# Side-chain preferences at a nanobody interface with UPF0473 protein HMPREF9430_01662

The target is UPF0473 protein HMPREF9430_01662 from Erysipelotrichia, or possibly one domain of it: MIENNTMMITDDAGNEHEVEILLTFENDDKTKKYVLFTDPNDEEGNVYAYSYNEDGSMDEVIDEEEWEMCQEVLGAFISEDDGE

The starting binder is a nanobody (VHH) of 123 residues: EVQLVESGGGLVQPGGSLRLSCAASGFIFRIFRMSWVRQAPGKGLEWVATIRAGSGNTDYVDSVQGRFTISRDNAKKSLYLQMNSLRAEDTAVYYCAREGIKLGGRDGIGDKRGQGTLVTVSS

Modelled complex:
Amino acid sequence: MIENNTMMITDDAGNEHEVEILLTFENDDKTKKYVLFTDPNDEEGNVYAYSYNEDGSMDEVIDEEEWEMCQEVLGAFISEDDGE
Amino acid sequence: EVQLVESGGGLVQPGGSLRLSCAASGFIFRIFRMSWVRQAPGKGLEWVATIRAGSGNTDYVDSVQGRFTISRDNAKKSLYLQMNSLRAEDTAVYYCAREGIKLGGRDGIGDKRGQGTLVTVSS
């Protein structure tokens, strides 16, 4: 069984495909959870940021302050020397 | 600290071969699209080749297609450029480049480039 940091997402057309999770994290007061992931079908190398709702659904991070937090977390993750 | 250190440049005769290496450190190498770019004396930067993180798909500028091969080794955090059938017009400083990442469609992580390695193709 191979289940390394992936999840299934459903696009706007209703198609499901597997994406690779880079990391998950919570905001400072632990009221909201986020996921950053890459899509193997995306040859441009974008990273995507979504937040979890209480019902388990996800919304794209659009809010500028939330996006800036995601950017800082991504930057810290990328900068780890030991390859974690 | 992000570092990209190129090596393998030198003086070679036309028709010869060289292999360039780029050692990366200070970041998670495997998630970045990587490129080689070059700058001939007195000229601007020219993109040479790109290799993608996930798919590993490659692209080349027309002038090097069939002669140059880009490759990567994620375990060694290394990028390579095999250069065959070298010509005088290939003379340049070659730079290893880590391409930036967009986050949610916005510029999230910026580009980085090494110091370069000089390739001189001359009789």

The target site combines a largely nonpolar helical surface (Trp67, Gln71, Leu74, Phe77 and Ile78), a strand bearing Val47 and an acidic loop around Glu43. Initially, the binder's CDR1 meets the helical surface and the loop, CDR2 meets the loop, and CDR3 spans strand and helix. Numbering is sequential along each chain and follows no antibody scheme.

All structures and effects on binding described here are computed, not measured. Each step mutates the running best, beginning with the starting design.

## The helical surface and its neighbours

Step 1. For the Phe32→Val, Arg52→Tyr variant, predicted affinity for the target falls relative to the running best. The binder adopts a different pose, and its residue 32 moves from target Ile78 to target Tyr48. Binder Arg52 had formed a salt bridge with target Glu43 and a hydrogen bond to its backbone, whereas the uncharged tyrosine lies against target Glu60 and Ile62. With the whole pose shifted, neither mutation can be blamed individually.

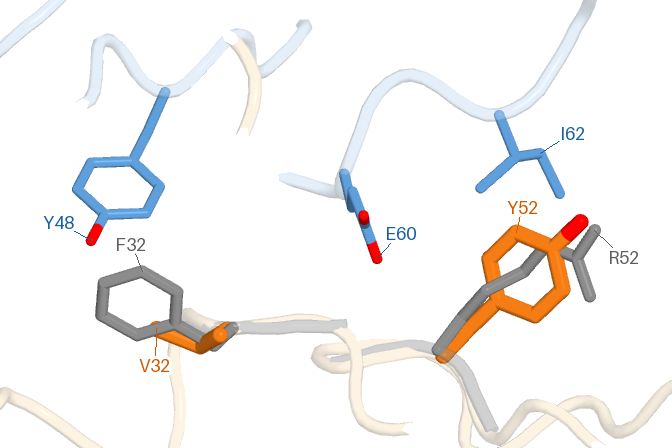
Arg52→Tyr and Phe32→Val near target Tyr48, Glu60 and Ile62, with the old binder laid onto the new pose, old side chains in gray, new ones in orange and target residues in blue. Here and below, any dashes link polar atoms that lie close in one sampled model; only those that persist from model to model count as bonds in the text.

Step 2. With Gly26→His and Ile109→Tyr, predicted affinity is greatly diminished versus the running best. Binder Gly26 only grazes target Ile78 and Ser79, while binder Ile109 rests on target Leu74 and Ile78. The variant cannot be placed reliably on the target. Tyrosine may be too large for this aliphatic patch, or CDR1 may need the flexibility of glycine.

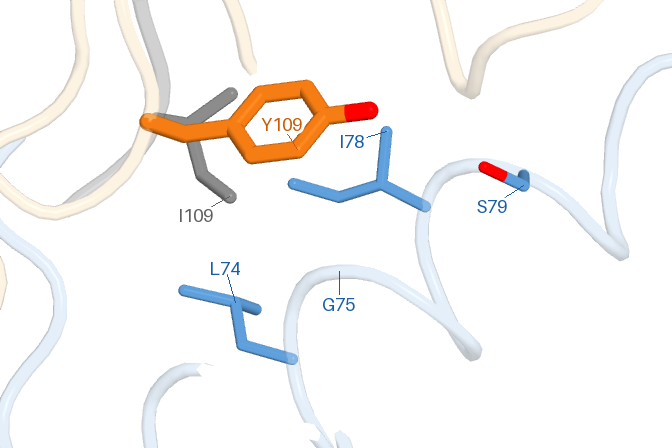
Ile109→Tyr with target Leu74, Gly75, Ile78 and Ser79.

Step 3. Under Phe32→Tyr, modelled affinity for the target goes down sharply. The phenyl ring makes a nonpolar contact with target Ile78, and adding just a hydroxyl leaves no dependable binding geometry. A plausible reading is that the ring tip has neither room nor a hydrogen-bond partner for a polar group.

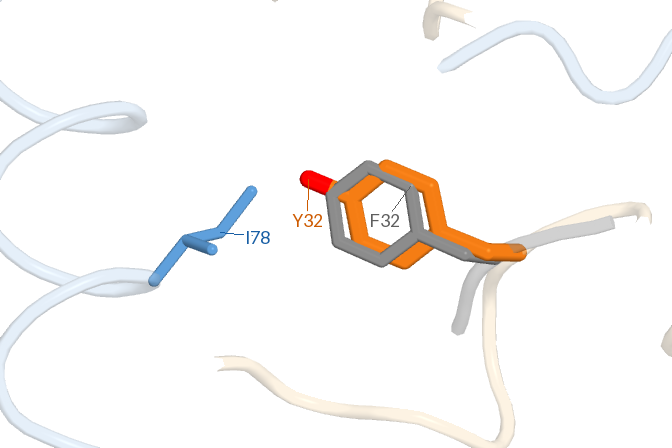
Phe32→Tyr beside target Ile78.

Step 4. For the Ile31→Leu, Gly54→Asn variant, predicted affinity rises. Binder residue 31 stays hydrophobic but changes its branching, and trades target Ile78 for target Leu22. Binder Asn54 reaches target Pro40 in the acidic loop, where glycine had no lasting contact. Either new contact could account for the gain, and both mutations are carried forward.

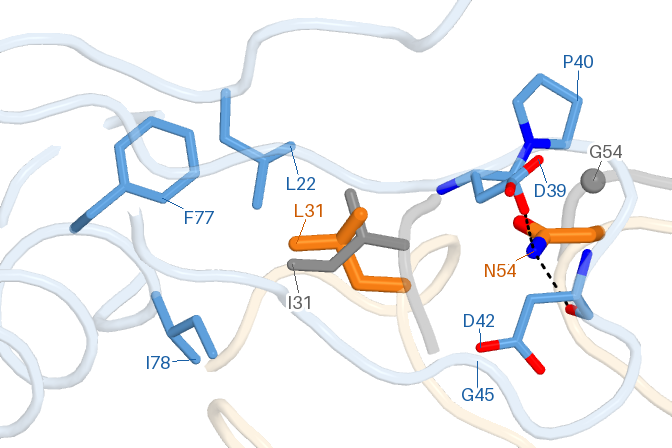
Ile31→Leu and Gly54→Asn with target residues including Leu22, Pro40 and Ile78.

## CDR3 around target Trp67

Step 5. Arg106→Lys leaves computed affinity diminished versus the running best. Both side chains lie against target Trp67, but only arginine also donates a hydrogen bond to the backbone of target Ile62. Since the charge is conserved, the reach and hydrogen-bonding geometry of the guanidinium group probably matter.

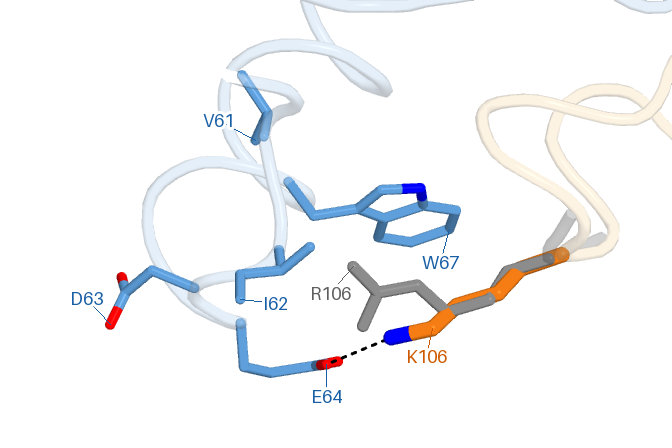
Arg106→Lys with target Val61 to Glu64 and Trp67.

Step 6. Under Phe27→Ile and Asp107→Arg, predicted affinity goes down steeply. The original contacts are marginal: binder Phe27 brushes target Ile78, and binder Asp107 skims target Trp67 and Gln71. They do not explain why the variant lacks a credible pose, although altered loop conformations are one possibility.

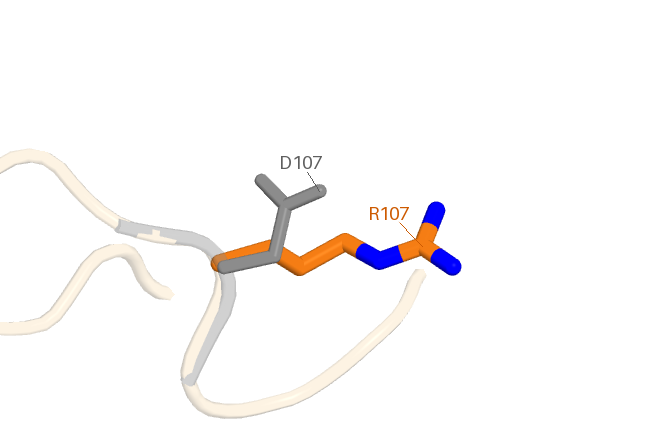
Asp107→Arg, with no target residue near enough to be drawn.

Step 7. For the Lys102→Leu, Arg106→Val variant, expected affinity falls far below that of the running best, and no well-defined complex emerges. Binder Lys102 pairs with target Val47 through the main chain, which leucine could in principle also do. Valine at binder position 106, however, cannot reproduce the side-chain hydrogen bond to target Ile62 and offers target Trp67 less surface. That loss fits step 5, though the two mutations are not separated.

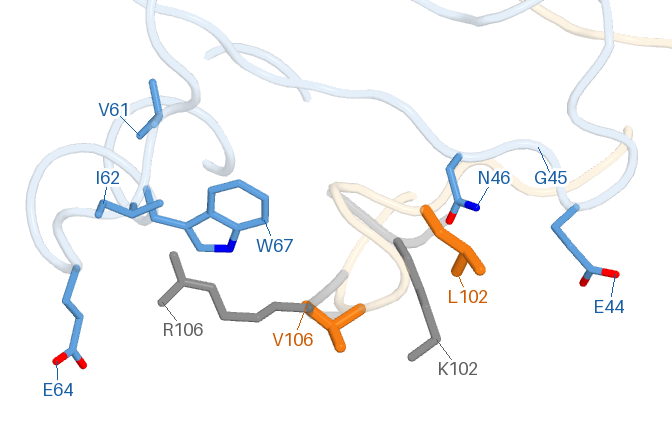
Lys102→Leu and Arg106→Val with target residues including Glu44, Asn46, Ile62 and Trp67.

## The acidic rim and target Gln71

Step 8. With Arg33→Ser, predicted affinity is improved over the running best. Binder Arg33 by now leans on target Glu44 and forms a salt bridge with it, whereas serine makes no persistent contact. Elsewhere, binder Arg52 loses its salt bridge to target Glu43, and binder Arg30 gains one to target Glu20. Exposed salt bridges often contribute little once desolvation is paid for, and the smaller residue may let CDR1 settle more favorably. Ser33 is carried forward.

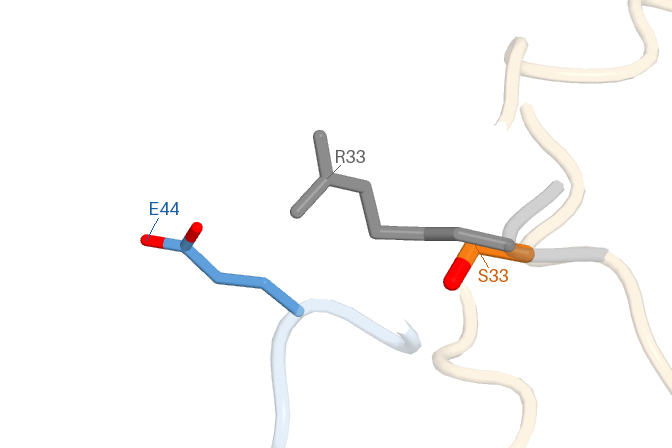
Arg33→Ser beside target Glu44.

Step 9. Under Asp107→Gly and Gly108→Asp, modelled affinity goes down markedly. In the running best, both binder positions form backbone hydrogen bonds to target Gln71. After the swap, only glancing contacts remain there, and a new salt bridge from binder Lys77 to target Asp81 does not compensate. Moving the glycine probably changes the backbone shapes available to the loop.

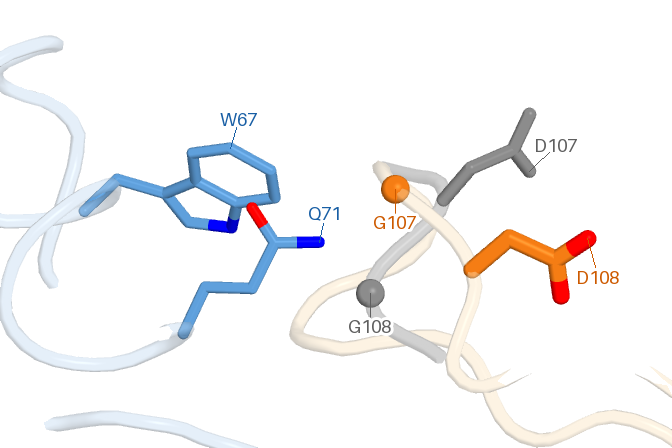
Asp107→Gly and Gly108→Asp with target Trp67 and Gln71.

Step 10. For the Arg30→Lys, Ile101→Gly variant, predicted affinity falls sharply. Beforehand, binder Arg30 pairs with target Glu20 and binder Ile101 covers target Val47; afterwards, the binder's placement is uncertain. Lysine keeps the charge while glycine removes an entire hydrophobic side chain, making position 101 the likelier, but unproven, cause.

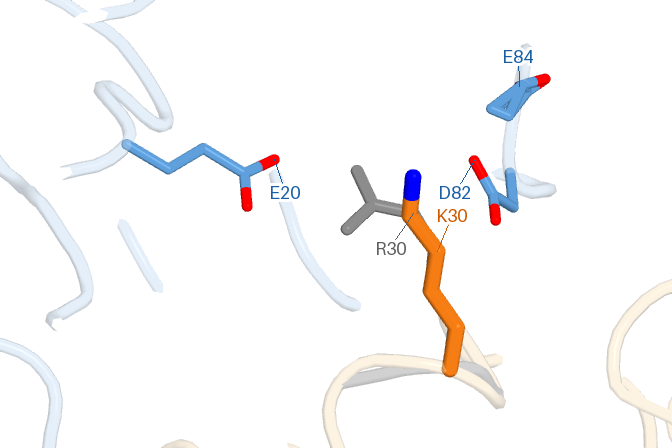
Arg30→Lys near target Glu20, Asp82 and Glu84, with the variant laid onto the earlier design's pose.

Step 11. Gly108→Asp with Asp111→Thr leaves computed affinity greatly diminished. Binder Asp108 touches and hydrogen-bonds target Gln71, replacing the bond from the glycine backbone, while binder position 111 has no stable contact in either form. Binder Asp107 loses its bond to target Gln71 and binder Ile109 leaves target Leu74, although binder Arg52 regains target Glu43. Together with step 9, this suggests that aspartate at 108 disturbs the loop, but it is never tested alone.

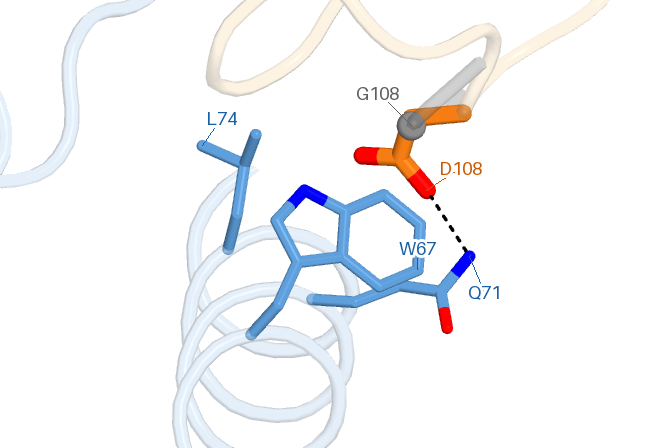
Gly108→Asp with target Trp67, Gln71 and Leu74.

## The strand and the adjoining helix

Step 12. Under Asn54→Phe and Gly104→Phe, expected affinity goes down steeply, and the variant has no trustworthy pose. Binder Asn54 hydrogen-bonds to the backbone of target Asp39 and Asp42, which a phenyl ring cannot do. Binder Gly104 bonds main chain to main chain with target Val47, a close approach that a bulky ring could obstruct. Either effect might suffice.

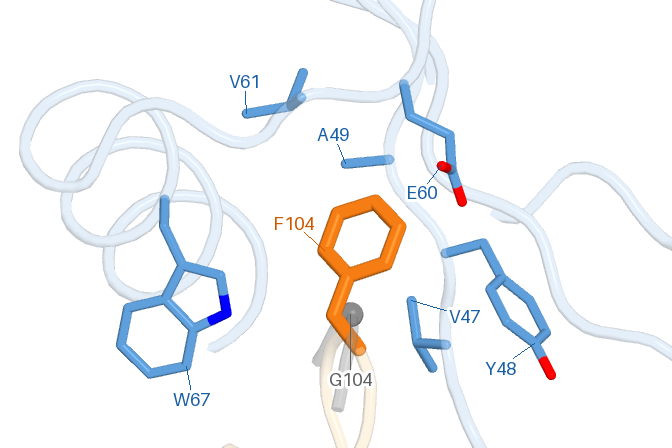
Gly104→Phe with target residues including Val47, Tyr48, Ala49 and Trp67.

Step 13. For the Ile28→Leu, Ser55→Arg variant, predicted affinity stays roughly level. Binder Leu28 preserves the contacts with target Phe77 and Ile78, including the backbone hydrogen bond to the latter, and adds target Asp81. Binder Arg55 hydrogen-bonds to target Asn41, where serine had only brushed target Glu43, and binder Asp107 loses its bond to target Gln71. The added contacts bring no evident net benefit, and neither mutation is kept.

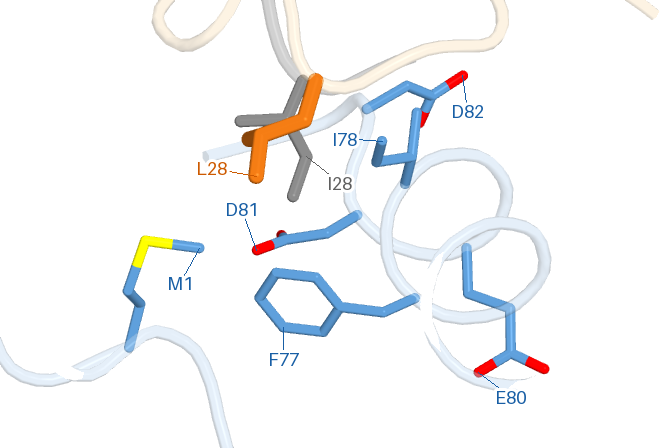
Ile28→Leu with target residues including Phe77, Ile78 and Asp81.

Step 14. With Ile28→Met and Leu103→Ile, modelled affinity is improved over the running best. Binder Met28 keeps the same contacts with target Phe77 and Ile78. Binder Ile103 gives up target Cys70 but still nestles among target Val47, Trp67, Gln71 and Leu74, with its backbone bonded to Trp67. Binder Leu31 gains target Ile78, while binder Asp107 loses its bond to target Gln71, which therefore seems dispensable. A better hydrophobic fit is plausible, though neither mutation can be credited alone. Both are carried forward.

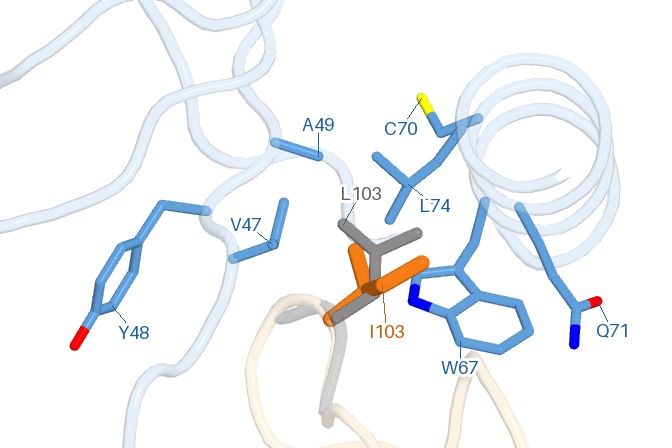
Leu103→Ile with target residues including Val47, Trp67, Cys70, Gln71 and Leu74.

Step 15. Under Ser33→Gly and Arg106→Tyr, predicted affinity goes down sharply, with no reliable arrangement of the complex. Binder Ser33 has only faint contact with target Glu43 and Glu44, whereas binder Arg106 engages target Ile62 and Trp67. Tyrosine may be unable to serve both partners, and glycine may also loosen CDR1.

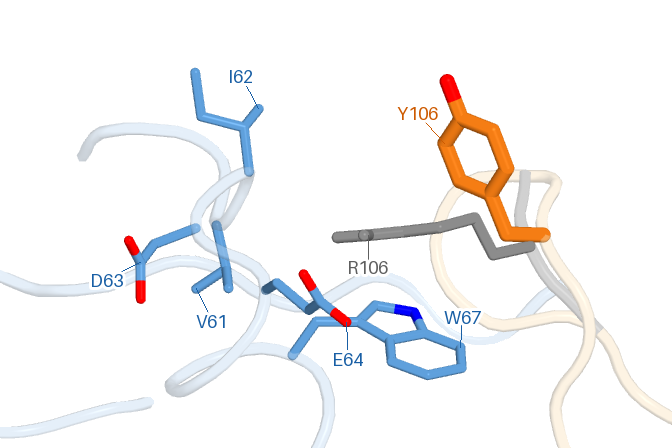
Arg106→Tyr with target Val61 to Glu64 and Trp67.

Step 16. For the Met28→Ile, Ile101→Gln variant, computed affinity falls. The restored binder Ile28 still holds target Phe77 and Ile78, but binder Leu31 loses target Ile78. Binder Gln101 exchanges nonpolar contact with target Val47 for a hydrogen bond to the backbone of target Gly45. Reduced hydrophobic burial at either site could explain the decline.

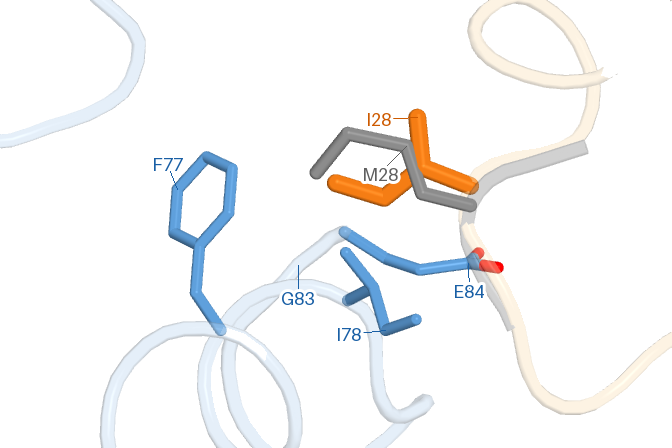
Met28→Ile with target Phe77, Ile78, Gly83 and Glu84.

Step 17. Phe32→Tyr with Arg106→Ser leaves predicted affinity greatly diminished, and the binding mode is unresolved. The tyrosine alters the ring that meets target Ile78, a change that was damaging alone in step 3. Serine is probably also too short to replace arginine against target Ile62 and Trp67.

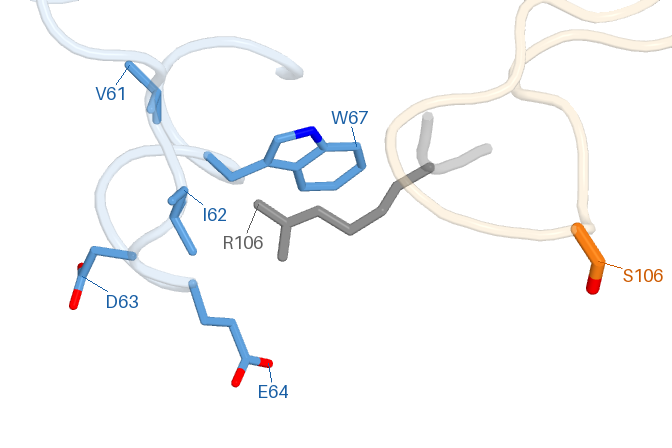
Arg106→Ser near target Ile62 and Trp67, with the variant laid onto the earlier design's pose.

## The whole interface

The best design comes from step 14 and carries Ile28→Met, Ile31→Leu, Arg33→Ser, Gly54→Asn and Leu103→Ile. Its interface is modelled with confidence, and its predicted affinity is far better than that of the starting design.

Its sequence is: EVQLVESGGGLVQPGGSLRLSCAASGFMFRLFSMSWVRQAPGKGLEWVATIRANSGNTDYVDSVQGRFTISRDNAKKSLYLQMNSLRAEDTAVYYCAREGIKIGGRDGIGDKRGQGTLVTVSS

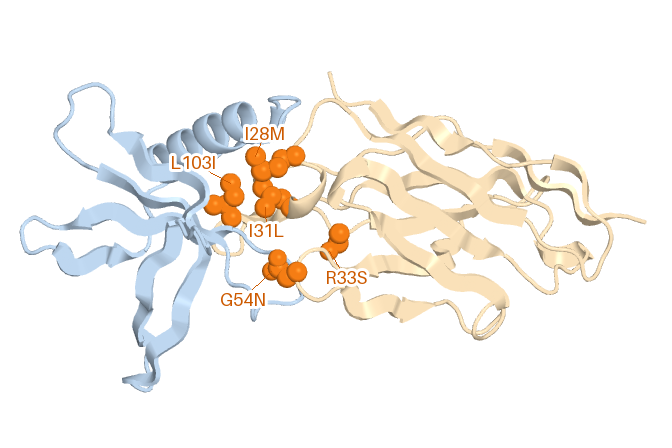
The final complex, with the target in pale blue, the binder in pale orange and side chains that differ from the start as orange spheres.

The predictions favor hydrophobic coverage of the target's helix and strand. Binder Met28, Leu31, Phe32 and Ile109 gather around target Ile78, while aliphatic residues at binder positions 101 and 103 cover target Val47. Backbone hydrogen bonds tie binder residues 102 and 104 to target Val47, and binder Gly108 to target Gln71. Arginine is preferred at binder position 106, where it reaches both target Trp67 and the backbone of target Ile62. At the rim, the favored design has a small serine at 33, Arg30 paired with target Glu20, and Asn54 and Asn57 bonded to the acidic loop.

The predictions disfavor tyrosine at binder position 32 and even the conservative lysine at 106. Less directly, paired mutations argue against replacing the glycines at 104 and 108, stripping the hydrophobic side chain from 101 or placing tyrosine at 109. Although the target is acidic, an extra salt bridge does not by itself promise better predicted affinity.